# Interface mutations in a minibinder against a PPOX class F420-dependent oxidoreductase

The target was a PPOX class F420-dependent oxidoreductase from Actinomycetota.

Target sequence: MPTTPLPPEAQDMLRHANPAVMATLRPDGTPVSTATGYMWEGGRILISLDESRVRIKHLRRDPRVTLTVFDGDDWYTHLTLIGRVTEMYEDDGLRDIDRMALHITGSPYPDRVRLRISAWIEVERWHSWKVANDGPAFTEAPS

Starting minibinder sequence: EKTAQEIFLELLDAANEDHPDYDEVEELLERLVIAVPEKGGGSESPATIILKYLPFIEFDFDDD

Here is the predicted structure of the unmutated complex.
Amino acid sequence: MPTTPLPPEAQDMLRHANPAVMATLRPDGTPVSTATGYMWEGGRILISLDESRVRIKHLRRDPRVTLTVFDGDDWYTHLTLIGRVTEMYEDDGLRDIDRMALHITGSPYPDRVRLRISAWIEVERWHSWKVANDGPAFTEAPS
Amino acid sequence: EKTAQEIFLELLDAANEDHPDYDEVEELLERLVIAVPEKGGGSESPATIILKYLPFIEFDFDDD
């Protein structure tokens, strides 16, 4: 499988639970963006959506996405990923959303009833500001 | 007194109603911001906590 050309510093930033915004396209080409949880795994981005979200239909029609990730402590430090959704499936047993919730919040996802759709994004291009020269802006503090 | 996970579940339930009461959603977010530091003993700002949980509150922007 092709690997992403992201430098190590950008990958380190993505491994932290940083805030992010994902943009997708409506059928008429209008961009829509919202805060989005993600995980960086195996050279790809994982996202999770409630099974009822209309955005799933948009992504099936036009898989193009961007994801902009900010350093949580320094908004000048950011990374933009340009790519496409290449895989979507029902999150059997809520395994993917549990991993994501644990990574982001420190606890599993509490809603055990609603179905989730997992989507994987393959990165085609990227742009960064202050990521490659400074490395990760923070490390997780001990608690 | 409710845990952060109990409040988070209530928040998800409130946000997924057909006609969410946004004052209720906001109140639950405020309670969650208080409960999370108590669980983790952290010094995270309210804004950082909101950014961790807000992405799980999903909106449909499309009415087609």

All structures and binding effects described here, however plausible, were computed and have not been measured.

## Helix 1, helix 3 and the binder loops

Design 1 introduced L9F and L51V into the starting binder and gave a large predicted loss. In helix 1, binder L9 had rested against target P110 and D111, while L51 in helix 3 had met target P19. The mutant could not be placed reliably on the target, so any effect of crowding at position 9 or shorter reach at position 51 remained conjecture. The starting binder stayed the current lead.

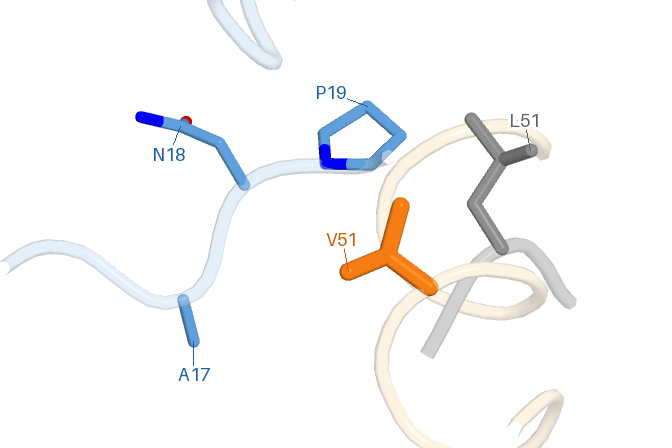
Binder mutation L51V beside target A17, N18 and P19, with the old side chain in gray, the new one in orange and target residues in blue. Each close-up shows one of several predicted models, with close polar atoms joined by dashes; the text goes by what most predictions agree on, which may be fewer bonds.

Design 2, with L9Y and D60S, also produced a large predicted loss. Binder D60 had formed a salt bridge with target R53 and a hydrogen bond to the backbone of target V54. Serine lacks that charge, and tyrosine may have been too bulky beside target P110, but no dependable pose emerged to test either idea.

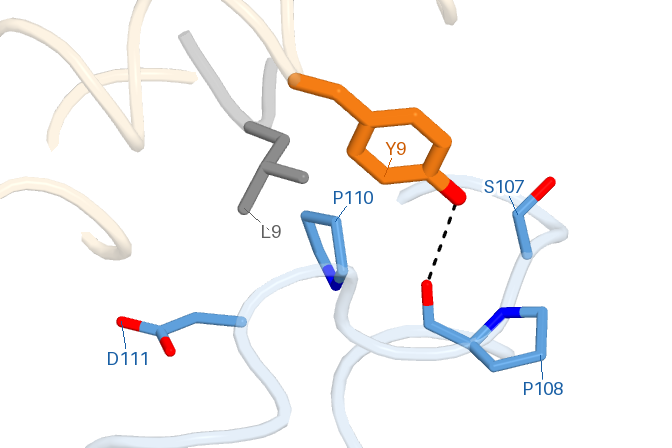
Binder mutation L9Y with target S107, P108, P110 and D111.

Design 3 combined E17P, I57V and F61Y, and the predicted loss was large. None of these binder loop residues had held a steady contact with the target, and the mutant's placement was uncertain. The contacts did not explain the result.

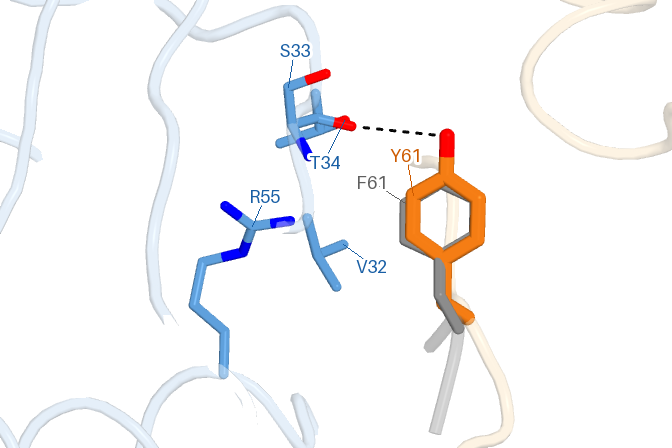
Binder mutation F61Y with target V32, S33, T34 and R55.

## Helix 2 and the C-terminal tail

In design 4, K39G and D64S left predicted binding about the same. Binder K39 gave up its hydrogen bond to target S107, and position 64 lost only glancing contacts. Elsewhere, binder F56 gained target T105 while binder P55 lost target A35. The lysine's hydrogen bond appeared dispensable, but neither mutation was kept.

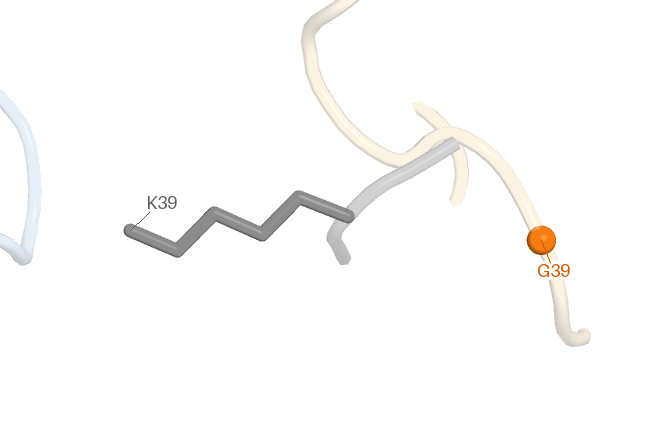
Binder mutation K39G, with the old binder superposed on the new pose and no target residue near enough to draw.

Design 5 carried F59Y and D62N and showed no appreciable predicted change. Binder D62 had made a salt bridge with target R26, a hydrogen bond to target H58 and a contact with target V54, none of which the neutral asparagine retained. Binder Y59 only grazed target T34 and R53. These interactions of D62 may therefore have contributed little, and the current lead stood.

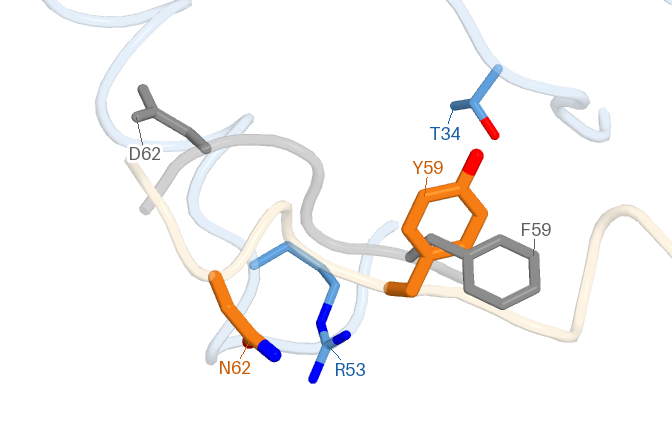
Binder mutations D62N and F59Y with target T34 and R53, the old binder superposed on the new pose.

With L51F and E58M, design 6 was likewise predicted to be level with the current lead and was not adopted. Binder F51 met target P19 as leucine had. Methionine at position 58 kept the main-chain hydrogen bond to target R53, but exchanged glutamate's polar links to target R116 and D50 for packing against target T34, A35 and T36. Binder D60 also traded its salt bridge with target R53 for a hydrogen bond to the backbone of target R55. The new contacts plausibly offset the lost charge pairs.

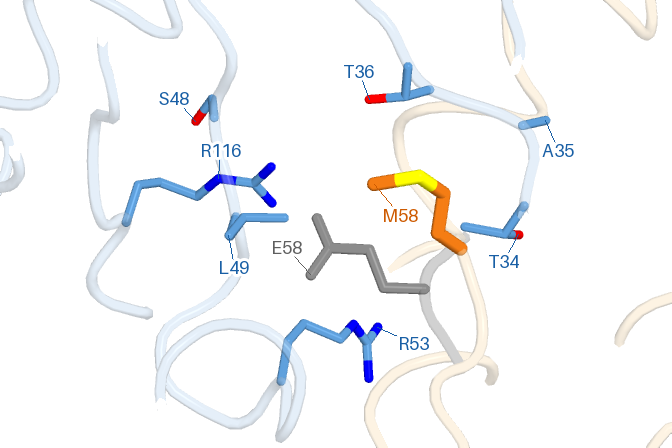
Binder mutation E58M with target T34, A35, T36, R53 and R116.

## Binder position 16 and the aromatic side chains

Design 7 brought together F8L, N16Y and L51F, at a large predicted loss. Binder F8 had lain against target P110 and binder N16 against target R114, and the mutant had no trustworthy pose. Because L51F had been tolerated in design 6, the smaller side chain at position 8 and the larger one at position 16 were the likelier causes.

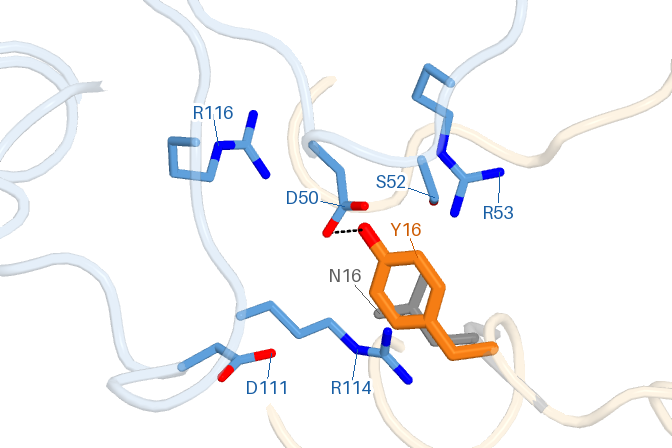
Binder mutation N16Y with target D50, S52, R53, D111, R114 and R116.

Design 8 paired N16Q with F61Q and incurred a large predicted loss. Glutamine lengthened the side chain next to target R114 by one methylene and replaced a ring at binder position 61 that had no stable target partner. Space near target R114 may have been limited, although the modelled complex was too uncertain to show this.

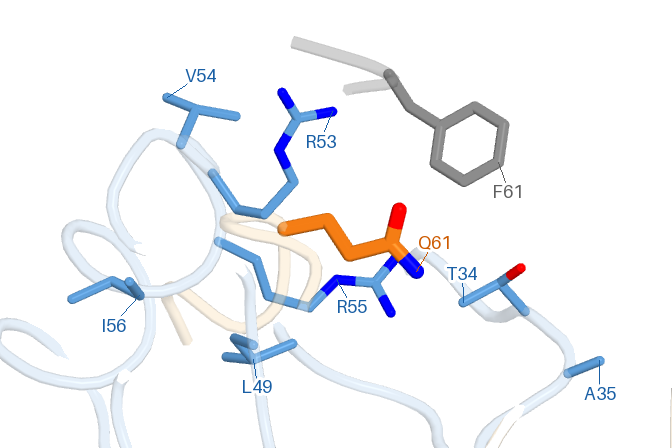
Binder mutation F61Q with target T34, A35, L49 and R53 to I56, the variant superposed on the earlier design's pose.

In design 9, F61Q and D62Y made little predicted difference and were not retained. Binder Q61 brushed target V32, T34 and V54, while Y62 kept only a faint contact with target R26 in place of the salt bridge. The charge at position 62 again seemed expendable. Tolerance of F61Q here also pointed toward N16Q as the problem in design 8, without proving it.

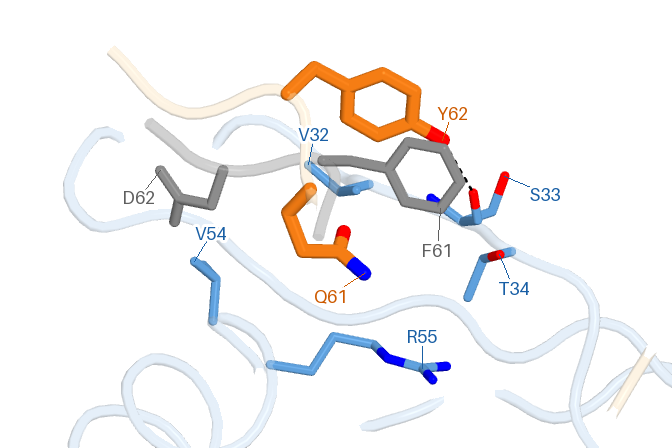
Binder mutations D62Y and F61Q with target V32, S33, T34, V54 and R55, the old binder superposed on the new pose.

Design 10, bearing Y53V and F59Q, registered a predicted loss. Binder Y53 had leaned on target T105, which the shorter valine no longer reached, and binder Q59 only skimmed target T34 and R55. Although binder F56 added contacts with target M100 and T105, binder Q5 and K39 lost target S107, and binder N16 lost target R114. Removing the two rings may have altered how the helices were seated.

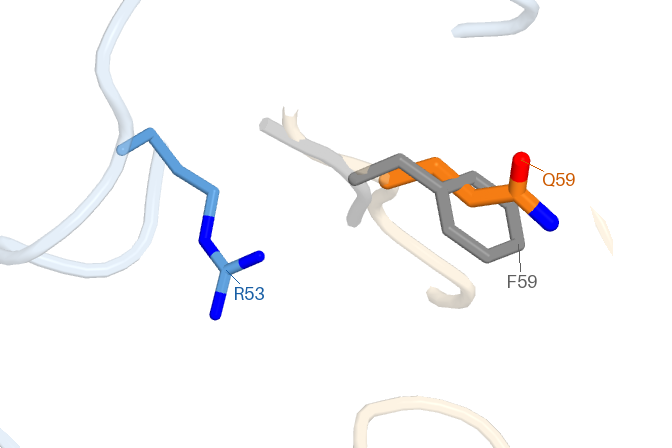
Binder mutation F59Q with target R53.

## The contact faces of helices 1 and 3

Design 11 contained Q5M, P55L and F59Y, which together caused a large predicted loss. Binder Q5 had hydrogen-bonded to the backbone of target P108, and binder P55 had sat against target A35 and T36. Methionine cannot donate that bond, and leucine may have been too long for the proline's site. No reliable pose distinguished these possibilities, though F59Y had been tolerated in design 5.

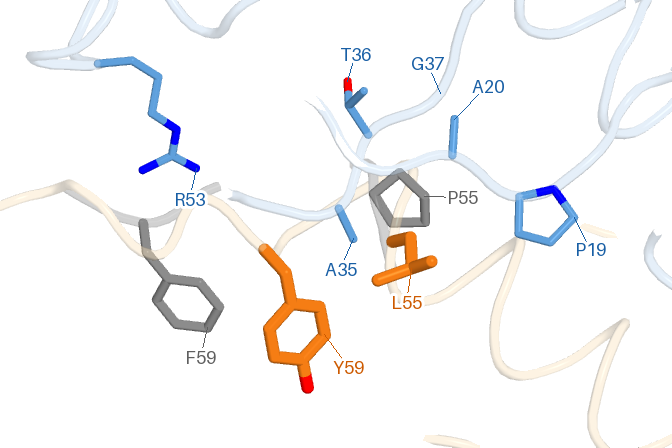
Binder mutations P55L and F59Y with target P19, A20, A35, T36, G37 and R53.

For design 12, F8L, L9D and F61N resulted in a large predicted loss. Binder F8 and L9 had both covered target P110, and the mutant's position could not be established. Aspartate would replace a nonpolar contact with a negative charge beside target D111, a probable penalty on top of losing the ring at position 8.

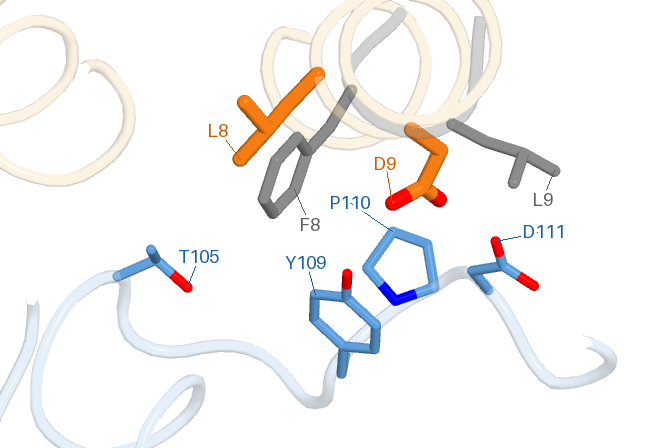
Binder mutations L9D and F8L with target T105, Y109, P110 and D111, the variant superposed on the earlier design's pose.

Design 13 paired F8W with N16A and yielded a predicted gain. Whereas binder F8 had contacted only target P110, the broader indole spanned target T105, Y109 and P110. Binder A16 made only marginal contact with target R53 and R114, and binder D13 gained a salt bridge to that R114. Wider aromatic packing, more room for the arginine, or both may have outweighed contacts lost at target S107 and A35. This design became the current lead.

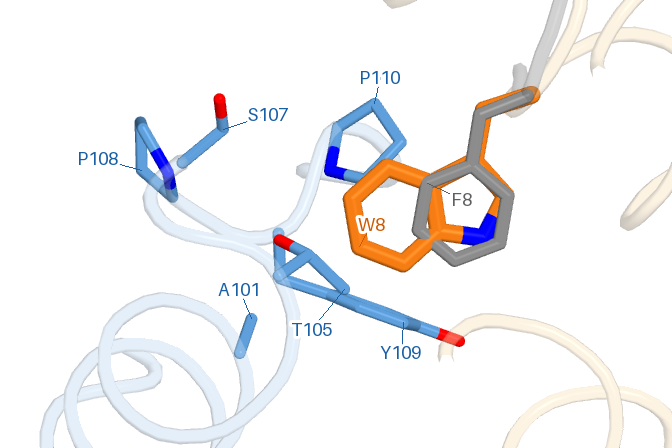
Binder mutation F8W with target A101, T105 and S107 to P110.

Design 14 added Q5V, L9R and F56Y to the current lead, and a large predicted loss followed. Binder F56 had occupied a largely nonpolar site formed by target I97, A101, I104 and Y109, where a hydroxyl could be costly to bury. Valine could not keep the hydrogen bond to target P108, and arginine replaced the leucine against target P110. Without a credible pose, no single cause could be assigned.

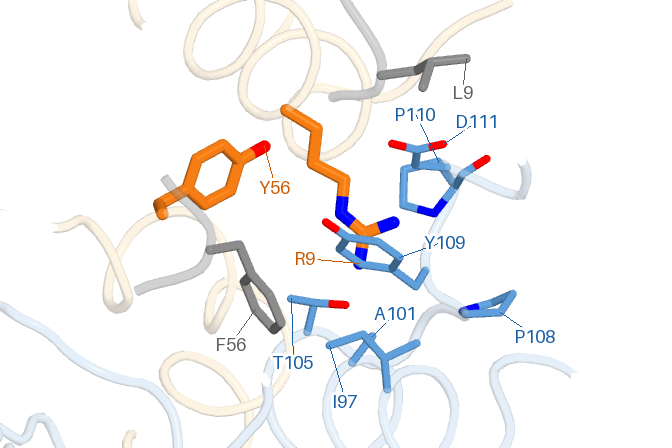
Binder mutations F56Y and L9R with target I97, A101, T105 and P108 to D111, the variant superposed on the earlier design's pose.

In design 15, W8S, F56L and E58D led to a large predicted loss. The binder lost both rings that had met target Y109, and the acid that had paired with target R116 was shortened. Reduced packing and reach were a reasonable explanation, although the new contacts could not be determined.

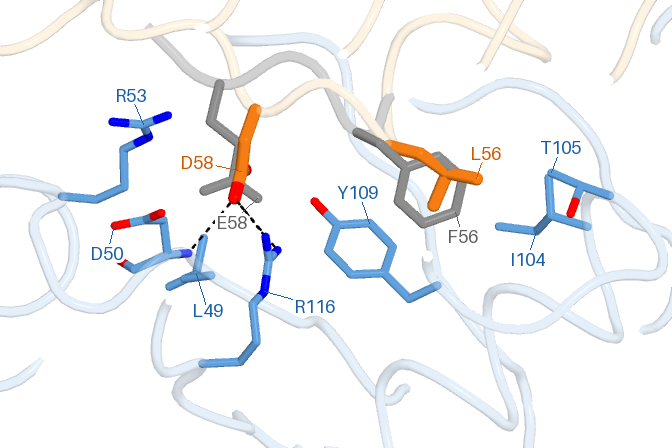
Binder mutations E58D and F56L with target L49, D50, R53, I104, T105, Y109 and R116.

Design 16 carried L51W and P55V and returned a predicted gain. Binder W51 extended across target A17, N18 and P19, where leucine had reached only P19. Binder V55 contacted target A35, T36 and G37, compared with T36 alone for proline in the current lead, and binder E58 settled against target L49 and D50. Fuller coverage of this surface probably helped, though the two mutations were not tested separately. Both joined F8W and N16A in the current lead.

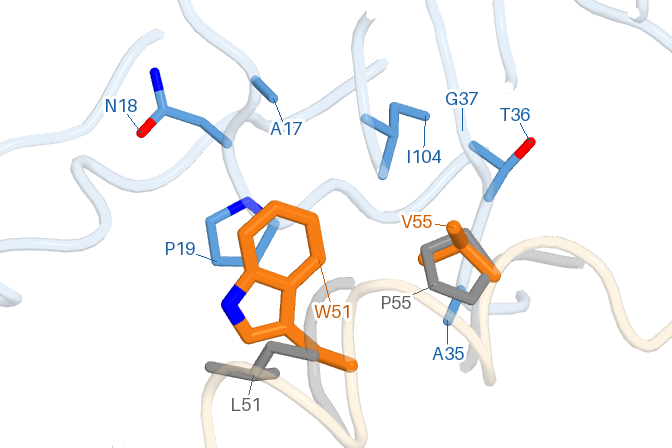
Binder mutations P55V and L51W with target A17 to P19, A35 to G37 and I104.

With W8L and W51N, design 17 showed a large predicted loss. Binder L8 retained target P110 but lost T105 and Y109, and binder N51 found no lasting partner. Binder L12 also lost target P110, and the salt bridge from binder D60 to target R53 disappeared. New contacts elsewhere evidently did not compensate, suggesting that one or both tryptophans mattered.

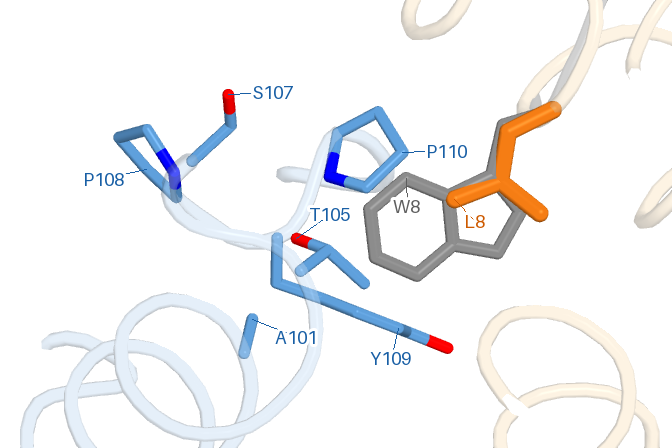
Binder mutation W8L with target A101, T105 and S107 to P110.

## Charged residues at the periphery

Design 18 combined K39E, E44D and D63K, for a predicted gain. Binder E39 lacked the lysine's hydrogen bond to target S107, and position 44 had no steady target contact before or after. Binder K63 lay near the like charge of target R53, which lost its salt bridge with binder D60. These contacts did not account for the gain. All three mutations were carried forward.

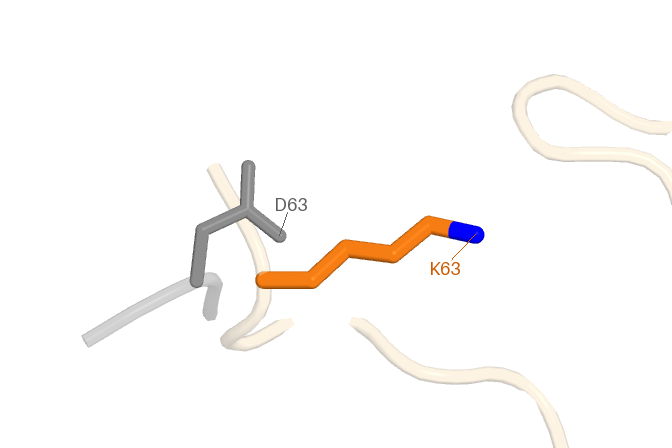
Binder mutation D63K, with no target residue near enough to draw.

## The interface as a whole

Design 18 was the best overall, with a large predicted gain over the starting binder and a confidently modelled interface. It carried F8W, N16A, K39E, E44D, L51W, P55V and D63K.

Final minibinder sequence: EKTAQEIWLELLDAAAEDHPDYDEVEELLERLVIAVPEEGGGSDSPATIIWKYLVFIEFDFDKD

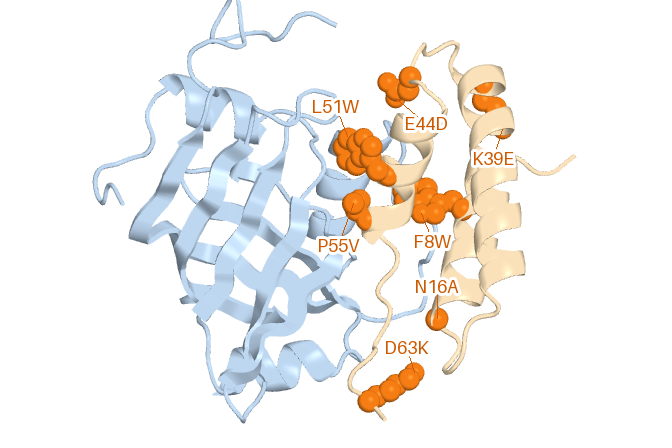
The whole final complex, with the target in pale blue, the binder in pale orange and side chains that differ from the start as orange spheres.

Every design changed several residues, so preferences at single positions remained inferences. In binder helix 1, the predictions favored tryptophan at position 8, against target A101, T105, Y109 and P110, with leucines at 9 and 12 also covering target P110. They favored keeping binder Q5 for its hydrogen bond to the target P108 backbone, and a small residue at 16, with binder D13 paired to target R114.

In helix 3, the favored arrangement placed binder W51 over target A17 to P19, the compact V55 against target T36 and G37, and Y53 against target T105. Binder F56 filled the nonpolar site lined by target I97, M100, A101, I104 and Y109. In the tail, binder E58 and D60 held the target segment from L49 to V54, although methionine was tolerated at 58 and the salt bridges of binder D60 and D62 appeared optional.

The predictions disfavored designs with a smaller side chain at binder position 8, an aromatic or charged one at 9, or one larger than asparagine at 16. Valine or asparagine at 51, leucine at 55 and replacements of binder Q5, Y53, F56 or D60 likewise appeared only in designs with predicted losses. Overall, the predictions favored broad aromatic surfaces at binder positions 8, 51 and 56, supported by aliphatic side chains of modest size.